# Side-chain replacements in a minibinder directed at a MoaD/ThiS family protein

The starting design was an 81-residue minibinder of three helices, the first two of which lay against a bacterial MoaD/ThiS family protein. All structures and binding changes described here were computed, and none was measured.

Target sequence: MPVTIEIPTAFRRFTDGAPRVDCTASTVAEALDTLTKRFPGLSRHVRDDSGQIRQFLNIYLNEEDIRFLGGESCALREGDRVLLVPSIAGGSGGC

Starting design: SLEEMIERDIKRGVIKARILLNNWRDQILGKGVAKALLADEYENTIRETERAIRTAKRWGLRKERRRLLELKKQLKELFAQ

This is the structural model for those sequences.
């Protein structure tokens, strides 16, 4: 399915400044994997070492947080938009 | 049509601004995240929202223009606190 991924400003240094990336994917998981394969610098900002979506990355499919749609396995339809919203927990702690 | 595409893009922009406002409100007010860590995203969002407001005015999308103006106001209030 042709879909659009909206890239947050914090990640645009890894997409050569692109605010949106179009890709073909059947699920949100596939879209994220396609994105990070195309732009490898995003890999550690999207998924943790165990392969799970980072705890502080909120993902919206159109208007809905994917946590309410069954997570990253939820299906995509043509023209869907995936919005990536980084969440910065607890301020700028020591790391 | 071009008009329908523009209206769809502006409506999507309204949705995006609402999602960002709510998410940042939770991060800043709920979890204590420092506003400075969101400054670049905030500045770009304000710019995008202002551009969408101008487009909505040009294409006669009055309801969407009003919504974008209110969202811009709320974003500025959040980051001014």
């Amino acid at each position: 399915m042709p879909v659009t991924i909206e890239i947050p400003t914090a990640f645009r240094r890894f997409t050569d400044g692109a605010p949106r990336v179009d890709c073909t994917a059947s699920t949100v998981a596939e879209a994220l994997d396609t994105l990070t394969k195309r732009f490898p610098g995003l890999s550690r900002h999207v998924r943790d070492d165990s392969g799970q979506i980072r705890q502080f990355l909120n993902i919206y499919l159109n208007e809905e947080d994917i946590r309410f749609l069954g997570g990253e396995s939820c299906a995509l339809r043509e023209g869907d938009r995936v919005l990536l919203v980084p969440s910065i927990a607890g301020g700028s702690g020591g790391c | 049509s071009l008009e329908e595409m523009i209206e769809r893009d502006i409506k999507r922009g309204v949705i995006k601004a609402r999602i960002l406002l709510n998410n940042w409100r939770d991060q800043i007010l709920g979890k204590g995240v420092a506003k400075a860590l969101l400054a670049d995203e905030y500045e770009n969002t304000i710019r995008e929202t202002e551009r969408a407001i101008r487009t909505a005015k040009r294409w006669g999308l009055r309801k969407e223009r009003r919504r974008l103006l209110e969202l811009k106001k709320q974003l500025k209030e959040l980051f001014a606190q």

Binder helix 1 crossed the target's strands, placing Ile19 and Leu20 on a patch formed by target Tyr60, Leu83 and Val85. Binder Val33 and Leu37 met Ile88 in a target loop. Further along helix 2, Glu41 and Asn44 hydrogen-bonded to target Thr9, and Glu48 paired with target Arg12. Each trial modified the incumbent, the best design up to that point.

## Helix 1 and the target's strands

Trial 1 changed binder Arg12 to Tyr, where the arginine had rested against target Arg81. With this replacement, predicted binding was greatly enhanced, and the variant became the incumbent. The tyrosine touched target Glu6, Asn62 and Arg81, probably relieving repulsion between two positive charges while supplying a broad packing surface.

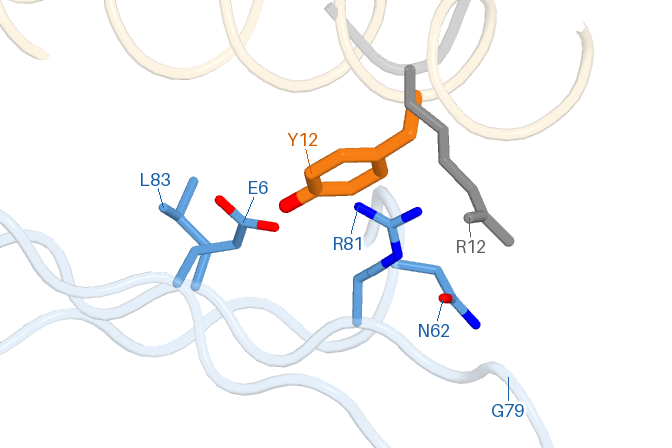
Binder Arg12 (gray) to Tyr (orange), with target residues including Glu6, Asn62 and Arg81 in blue. Only one of the repeated predictions is pictured each time, with dashes for its possible hydrogen bonds; the text counts only contacts that most of the models share.

Trial 2 combined binder Lys16 to Tyr with Gln27 to Gly. Lys16 had formed a salt bridge with target Glu6 and touched Leu83, though near the like charge of target Arg12; Gln27 had met target Ser87 and hydrogen-bonded to the Ile88 backbone. Modelled binding was severely impaired. No reliable pose emerged, and either lost polar interaction could have mattered.

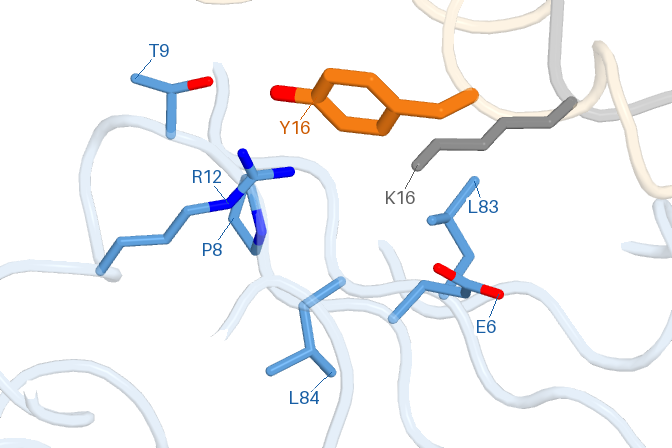
Binder Lys16 to Tyr, with target Glu6, Arg12 and Leu83.

Trial 3 changed binder Tyr12, which lay against target Glu6, Asn62 and Arg81, to Trp, and Leu69, a helix 3 residue without steady target contact, to Lys. The variant was predicted to bind far less strongly than the incumbent. Its placement was uncertain; the larger ring may have fitted poorly, or the lysine may have disturbed the binder's fold.

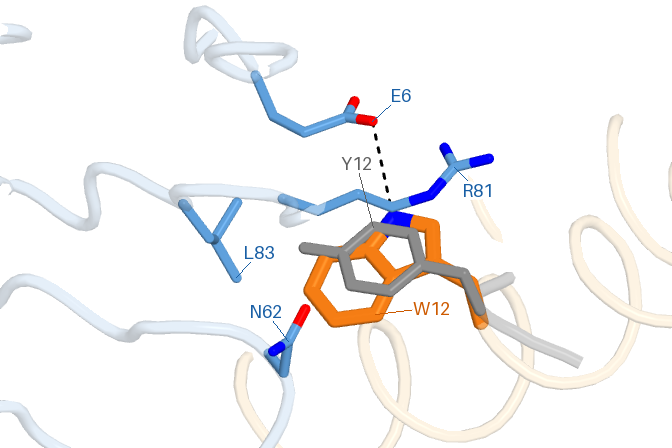
Binder Tyr12 to Trp, with target Glu6, Asn62 and Arg81.

Trial 4 changed only binder Lys16, the partner of target Glu6, to Trp. This left computed affinity much lower, with no dependable pose. The site probably favored a flexible, positive side chain over a bulky ring, a reading consistent with trial 2.

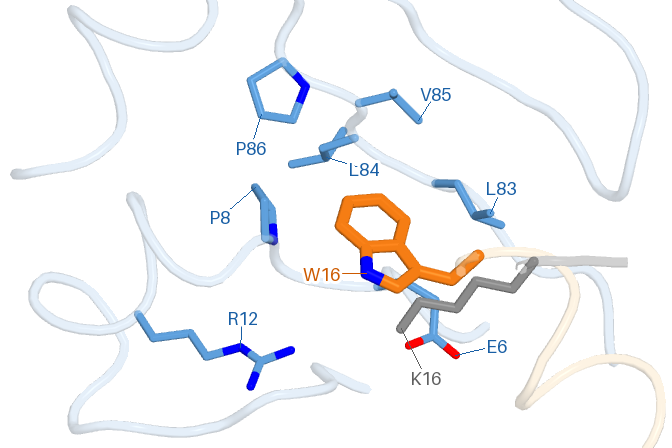
Binder Lys16 to Trp, with target Glu6, Arg12 and Leu83.

In trial 5, binder Ile19, seated against target Tyr60, Glu63 and Leu83, was changed to Tyr. The result was a steep decline in predicted binding. The complex could not be modelled confidently, so crowding by the larger ring remained a conjecture.

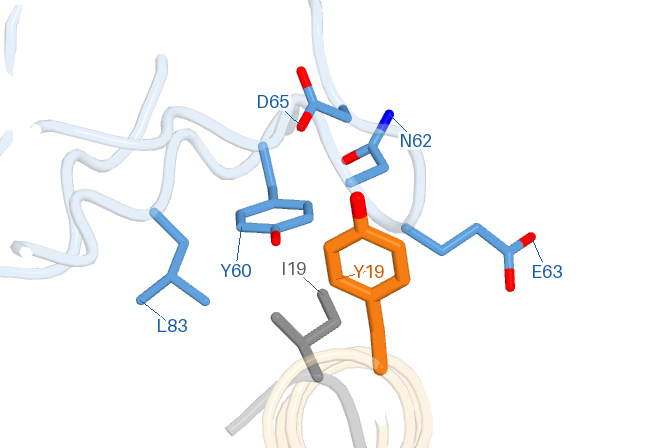
Binder Ile19 to Tyr, overlaid on the earlier pose, with target Tyr60, Glu63 and Leu83.

Trial 6 changed the same Ile19 to Ala, together with binder Asp40 to Glu in helix 2, where the aspartate had only grazed target Thr9. With both applied, modelled binding was greatly reduced. Ala19 reached only target Tyr60, and binder Tyr12 lost target Asn62, although Glu40 settled against target Thr9 and binder Arg18 paired with target Glu63. Trials 5 and 6 suggested that position 19 suited a medium-sized hydrophobic residue, though the alanine was not tested alone.

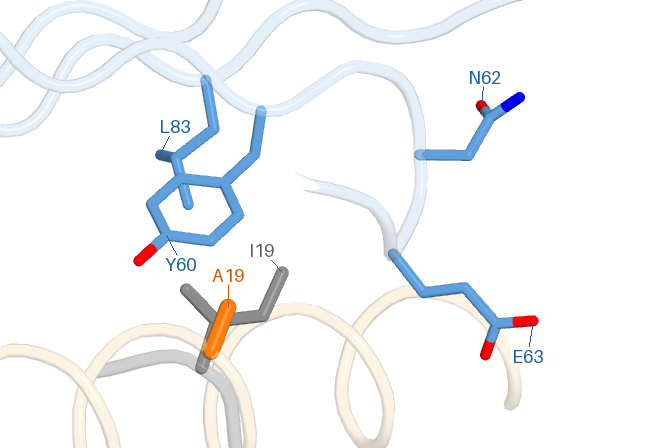
Binder Ile19 to Ala, with target Tyr60, Glu63 and Leu83.

## The target's Ile88 loop and the binder's periphery

Trial 7 changed binder Leu37, which leaned on target Ile88 from helix 2, to Lys. Predicted binding was badly impaired. The lysine still reached Ile88, but the pose shifted, and hydrogen bonds from binder Glu41 to the target Ala10 backbone and from binder Asn44 to target Thr9 disappeared. A charge at this nonpolar contact may have unseated the helix.

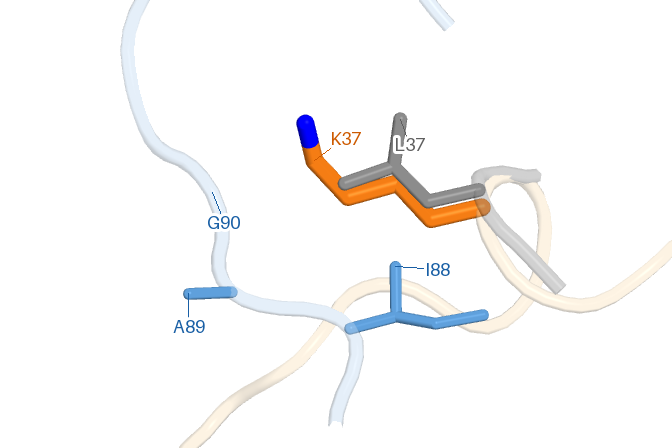
Binder Leu37 to Lys, with target Ile88, Ala89 and Gly90.

Trial 8 changed binder Lys76 to Glu, at a helix 3 position with no lasting target contact. The variant was predicted to bind about as strongly as the incumbent and was not retained. Glu76 likewise stayed off the interface, which probably explained the tolerance, while binder Arg18 gained a salt bridge to target Glu63.

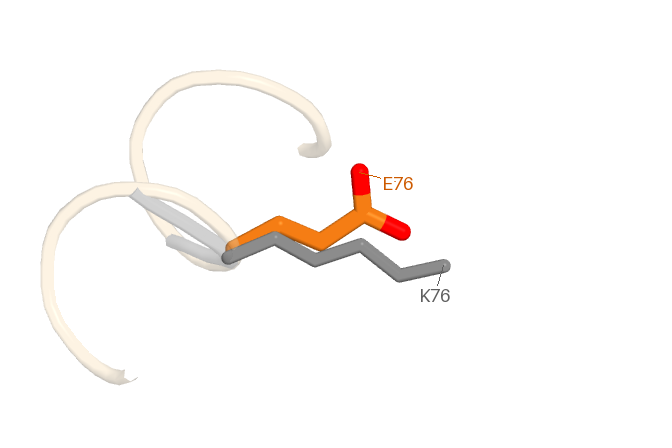
Binder Lys76 to Glu, with no target residue near enough to draw.

Trial 9 paired binder Asp9 to Gly with Gln27 to Tyr, both in helix 1. Asp9 had formed a salt bridge with target Arg81, and Gln27 had held the target Ile88 backbone. The pair left expected affinity far lower, and no trustworthy pose was obtained. The missing charge, a helix loosened by glycine or the added ring could each have contributed.

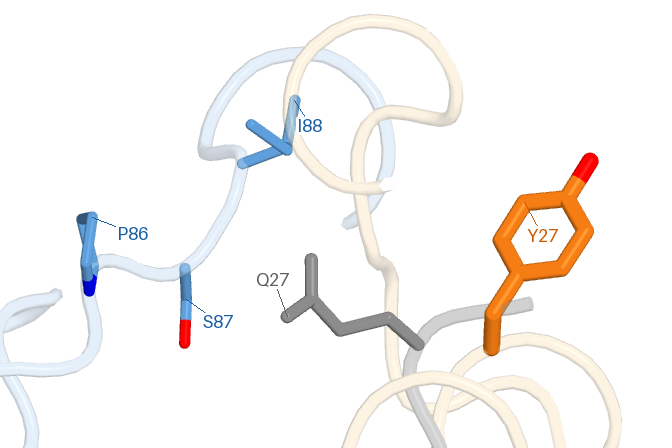
Binder Gln27 to Tyr, overlaid on the earlier pose, with target Pro86, Ser87 and Ile88.

Trial 10 changed binder Asn23 to His in helix 1, where the asparagine had hydrogen-bonded to target Tyr60 and touched Val85. This brought an improvement in predicted binding, and His23 joined Tyr12 in the incumbent. The histidine gave up the hydrogen bond but lay across target Val85 and Ser87, suggesting that a polar ring fitted this junction of strand and loop. Elsewhere, binder Arg18 paired with target Glu63, and binder Tyr12 lost target Asn62.

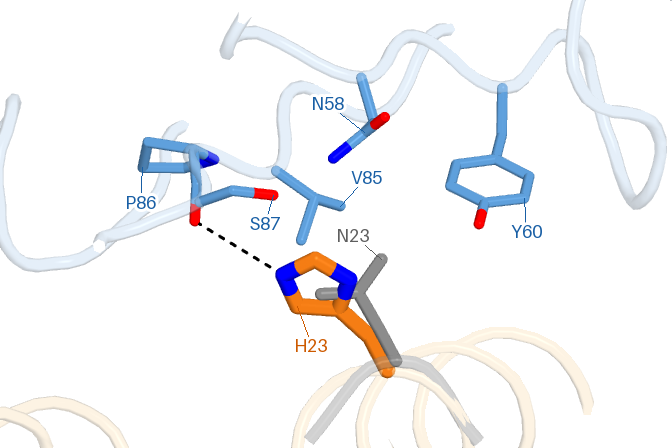
Binder Asn23 to His, with target Tyr60, Val85 and Ser87.

Trial 11 changed binder Glu7, a helix 1 residue lacking a steady target partner, to Ala. With this replacement, computed binding was roughly maintained, and the incumbent stood. Ala7 also found no partner. Binder Tyr12 regained target Asn62 and binder Arg18 lost its bridge; both contacts seemed to fluctuate without tracking the outcome.

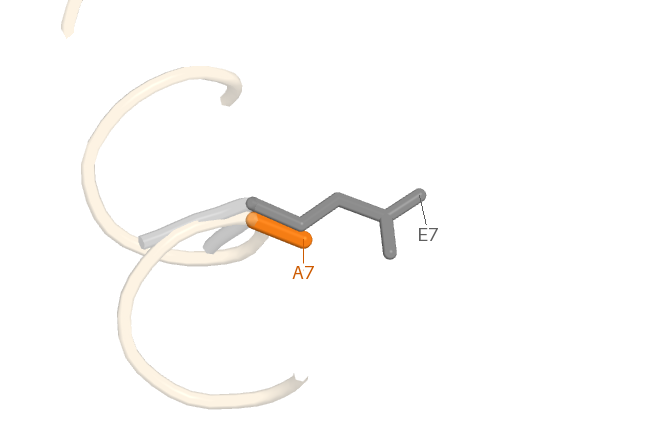
Binder Glu7 to Ala, with no target residue near enough to draw.

Trial 12 combined binder Arg18 to Ser with His23 to Leu, replacing the partner of target Glu63 and the ring on target Val85 and Ser87. Modelled binding was severely impaired. Without a reliable pose, contacts could not explain the loss or apportion it between the replacements.

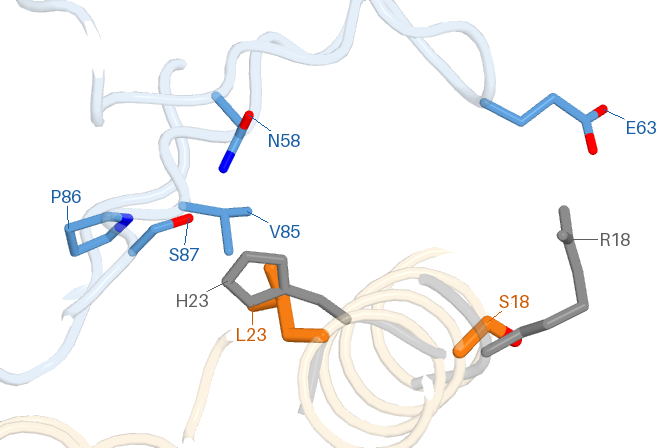
Binder His23 to Leu and Arg18 to Ser, overlaid on the earlier pose, with target Glu63, Val85 and Ser87.

Trial 13 changed the same His23 to Val, and binder Ile15, which touched target Glu63 from helix 1, to Asn. This variant was expected to bind much less strongly than the incumbent. Asn15 added a hydrogen bond to Glu63, but Val23 met only target Tyr60, and binder Gln27 lost its bond to the target Ile88 backbone. Weaker anchoring of the loop was a plausible cause, although neither replacement was isolated.

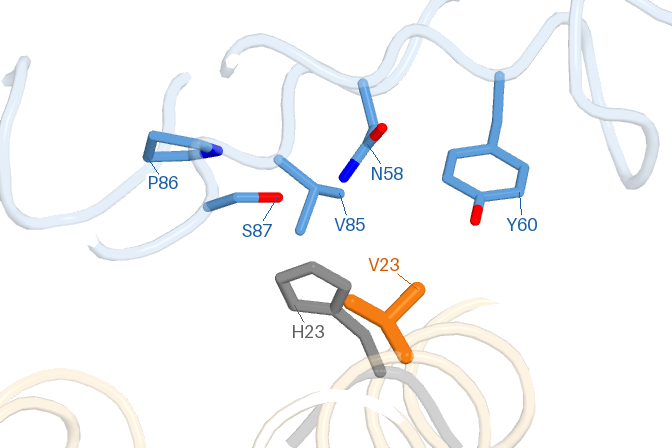
Binder His23 to Val, with target Tyr60, Val85 and Ser87.

## Around the target's charged residues

Trial 14 changed binder Tyr12, then against target Glu6 and Arg81, to Asp, and binder Leu37, against target Ile88, to Pro. These left predicted affinity far lower. Asp12 formed a salt bridge with target Arg81, but binder Asp9 lost its own. Pro37 still touched Ile88, and binder His23 reached target Asn58. One bridge apparently just displaced another at the cost of aromatic packing, and proline may have distorted helix 2.

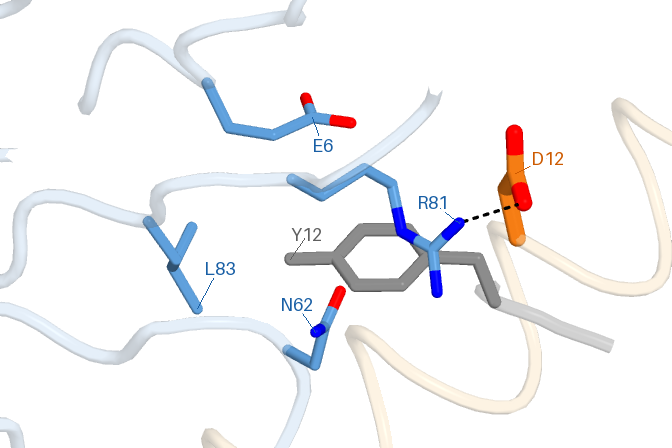
Binder Tyr12 to Asp, with target Glu6, Asn62 and Arg81.

Trial 15 combined binder Gln27 to His with Asn44 to Arg, at positions hydrogen-bonded to the target's Ile88 backbone and Thr9, respectively. A large decline in computed binding followed, with no credible placement. Histidine may have missed the backbone bond, or the arginine may have been repelled by target Arg12.

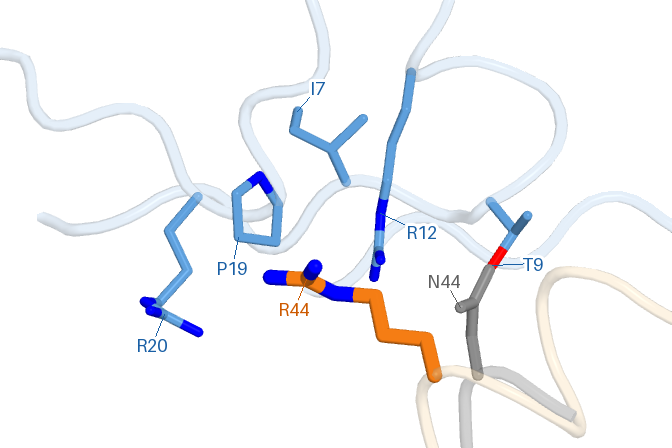
Binder Asn44 to Arg, overlaid on the earlier pose, with target Thr9, Arg12 and Arg20.

Trial 16 changed binder Tyr12 to Thr and Lys16 to Met, both original residues having contacted target Glu6. With these applied, predicted binding was sharply reduced. The pose was unresolved, but threonine lacked the ring and methionine the charge, and either absence might have been costly.

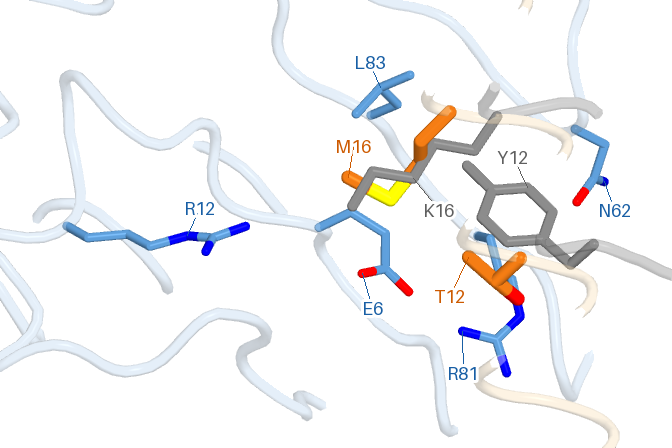
Binder Tyr12 to Thr and Lys16 to Met, with target Glu6, Arg81 and Leu83.

Trial 17 changed binder Ile10 to Val and Trp24 to Phe, two helix 1 residues without steady target contacts. Modelled binding was improved, and both replacements were kept. Neither new residue engaged the target steadily. Binder Asn44 moved its hydrogen bond from target Thr9 to target Arg12, binder Glu41 lost its bond to the target Ala10 backbone, and binder Leu38 left target Ile88. These contacts did not explain the gain, which may have reflected repacking within the binder.

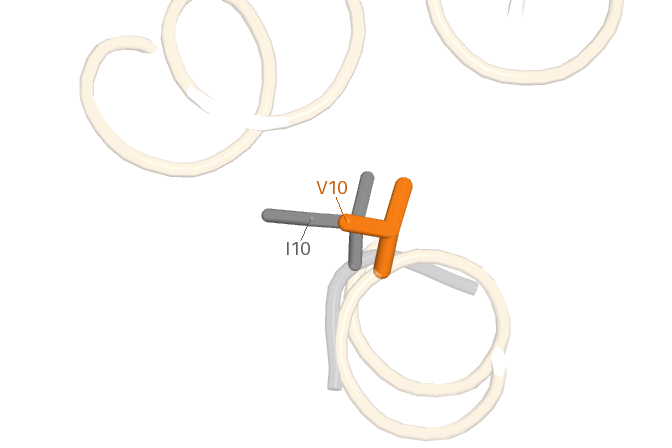
Binder Ile10 to Val, with no target residue near enough to draw.

## The interface as a whole

The best design carried Ile10 to Val, Arg12 to Tyr, Asn23 to His and Trp24 to Phe. Its interface was modelled with confidence, and it was predicted to bind far better than the starting design.

Final design: SLEEMIERDVKYGVIKARILLNHFRDQILGKGVAKALLADEYENTIRETERAIRTAKRWGLRKERRRLLELKKQLKELFAQ

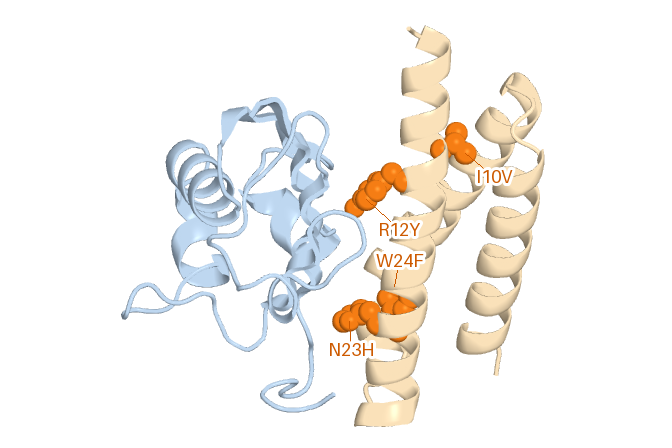
The final complex, with the target pale blue, the binder pale orange and side chains that differ from the start as orange spheres.

Along binder helix 1, the predictions favored medium-sized aliphatic residues at positions 19 and 20, covering target Tyr60, Leu83 and Val85. Beside them, they favored tyrosine at position 12, flanked by an acid at 9 for target Arg81 and a lysine at 16 for target Glu6. The target's Ser87 and Ile88 were best served by binder His23 and Gln27 with nonpolar Val33 and Leu37, although Gln27, like Asp9, was never replaced alone. Binder Glu41, Asn44 and Glu48 supplied polar partners for target Thr9, Arg12 and Arg20. Support for binder positions 20, 33, 41 and 48 came from contacts only.

The predictions argued against arginine at binder position 12, large aromatic rings at 16 and 19, and lysine at 37. More tentatively, since the evidence came from paired replacements, they disfavored small residues at 12 and 19, aliphatic residues at 23, and glycine or proline within the contacting helices.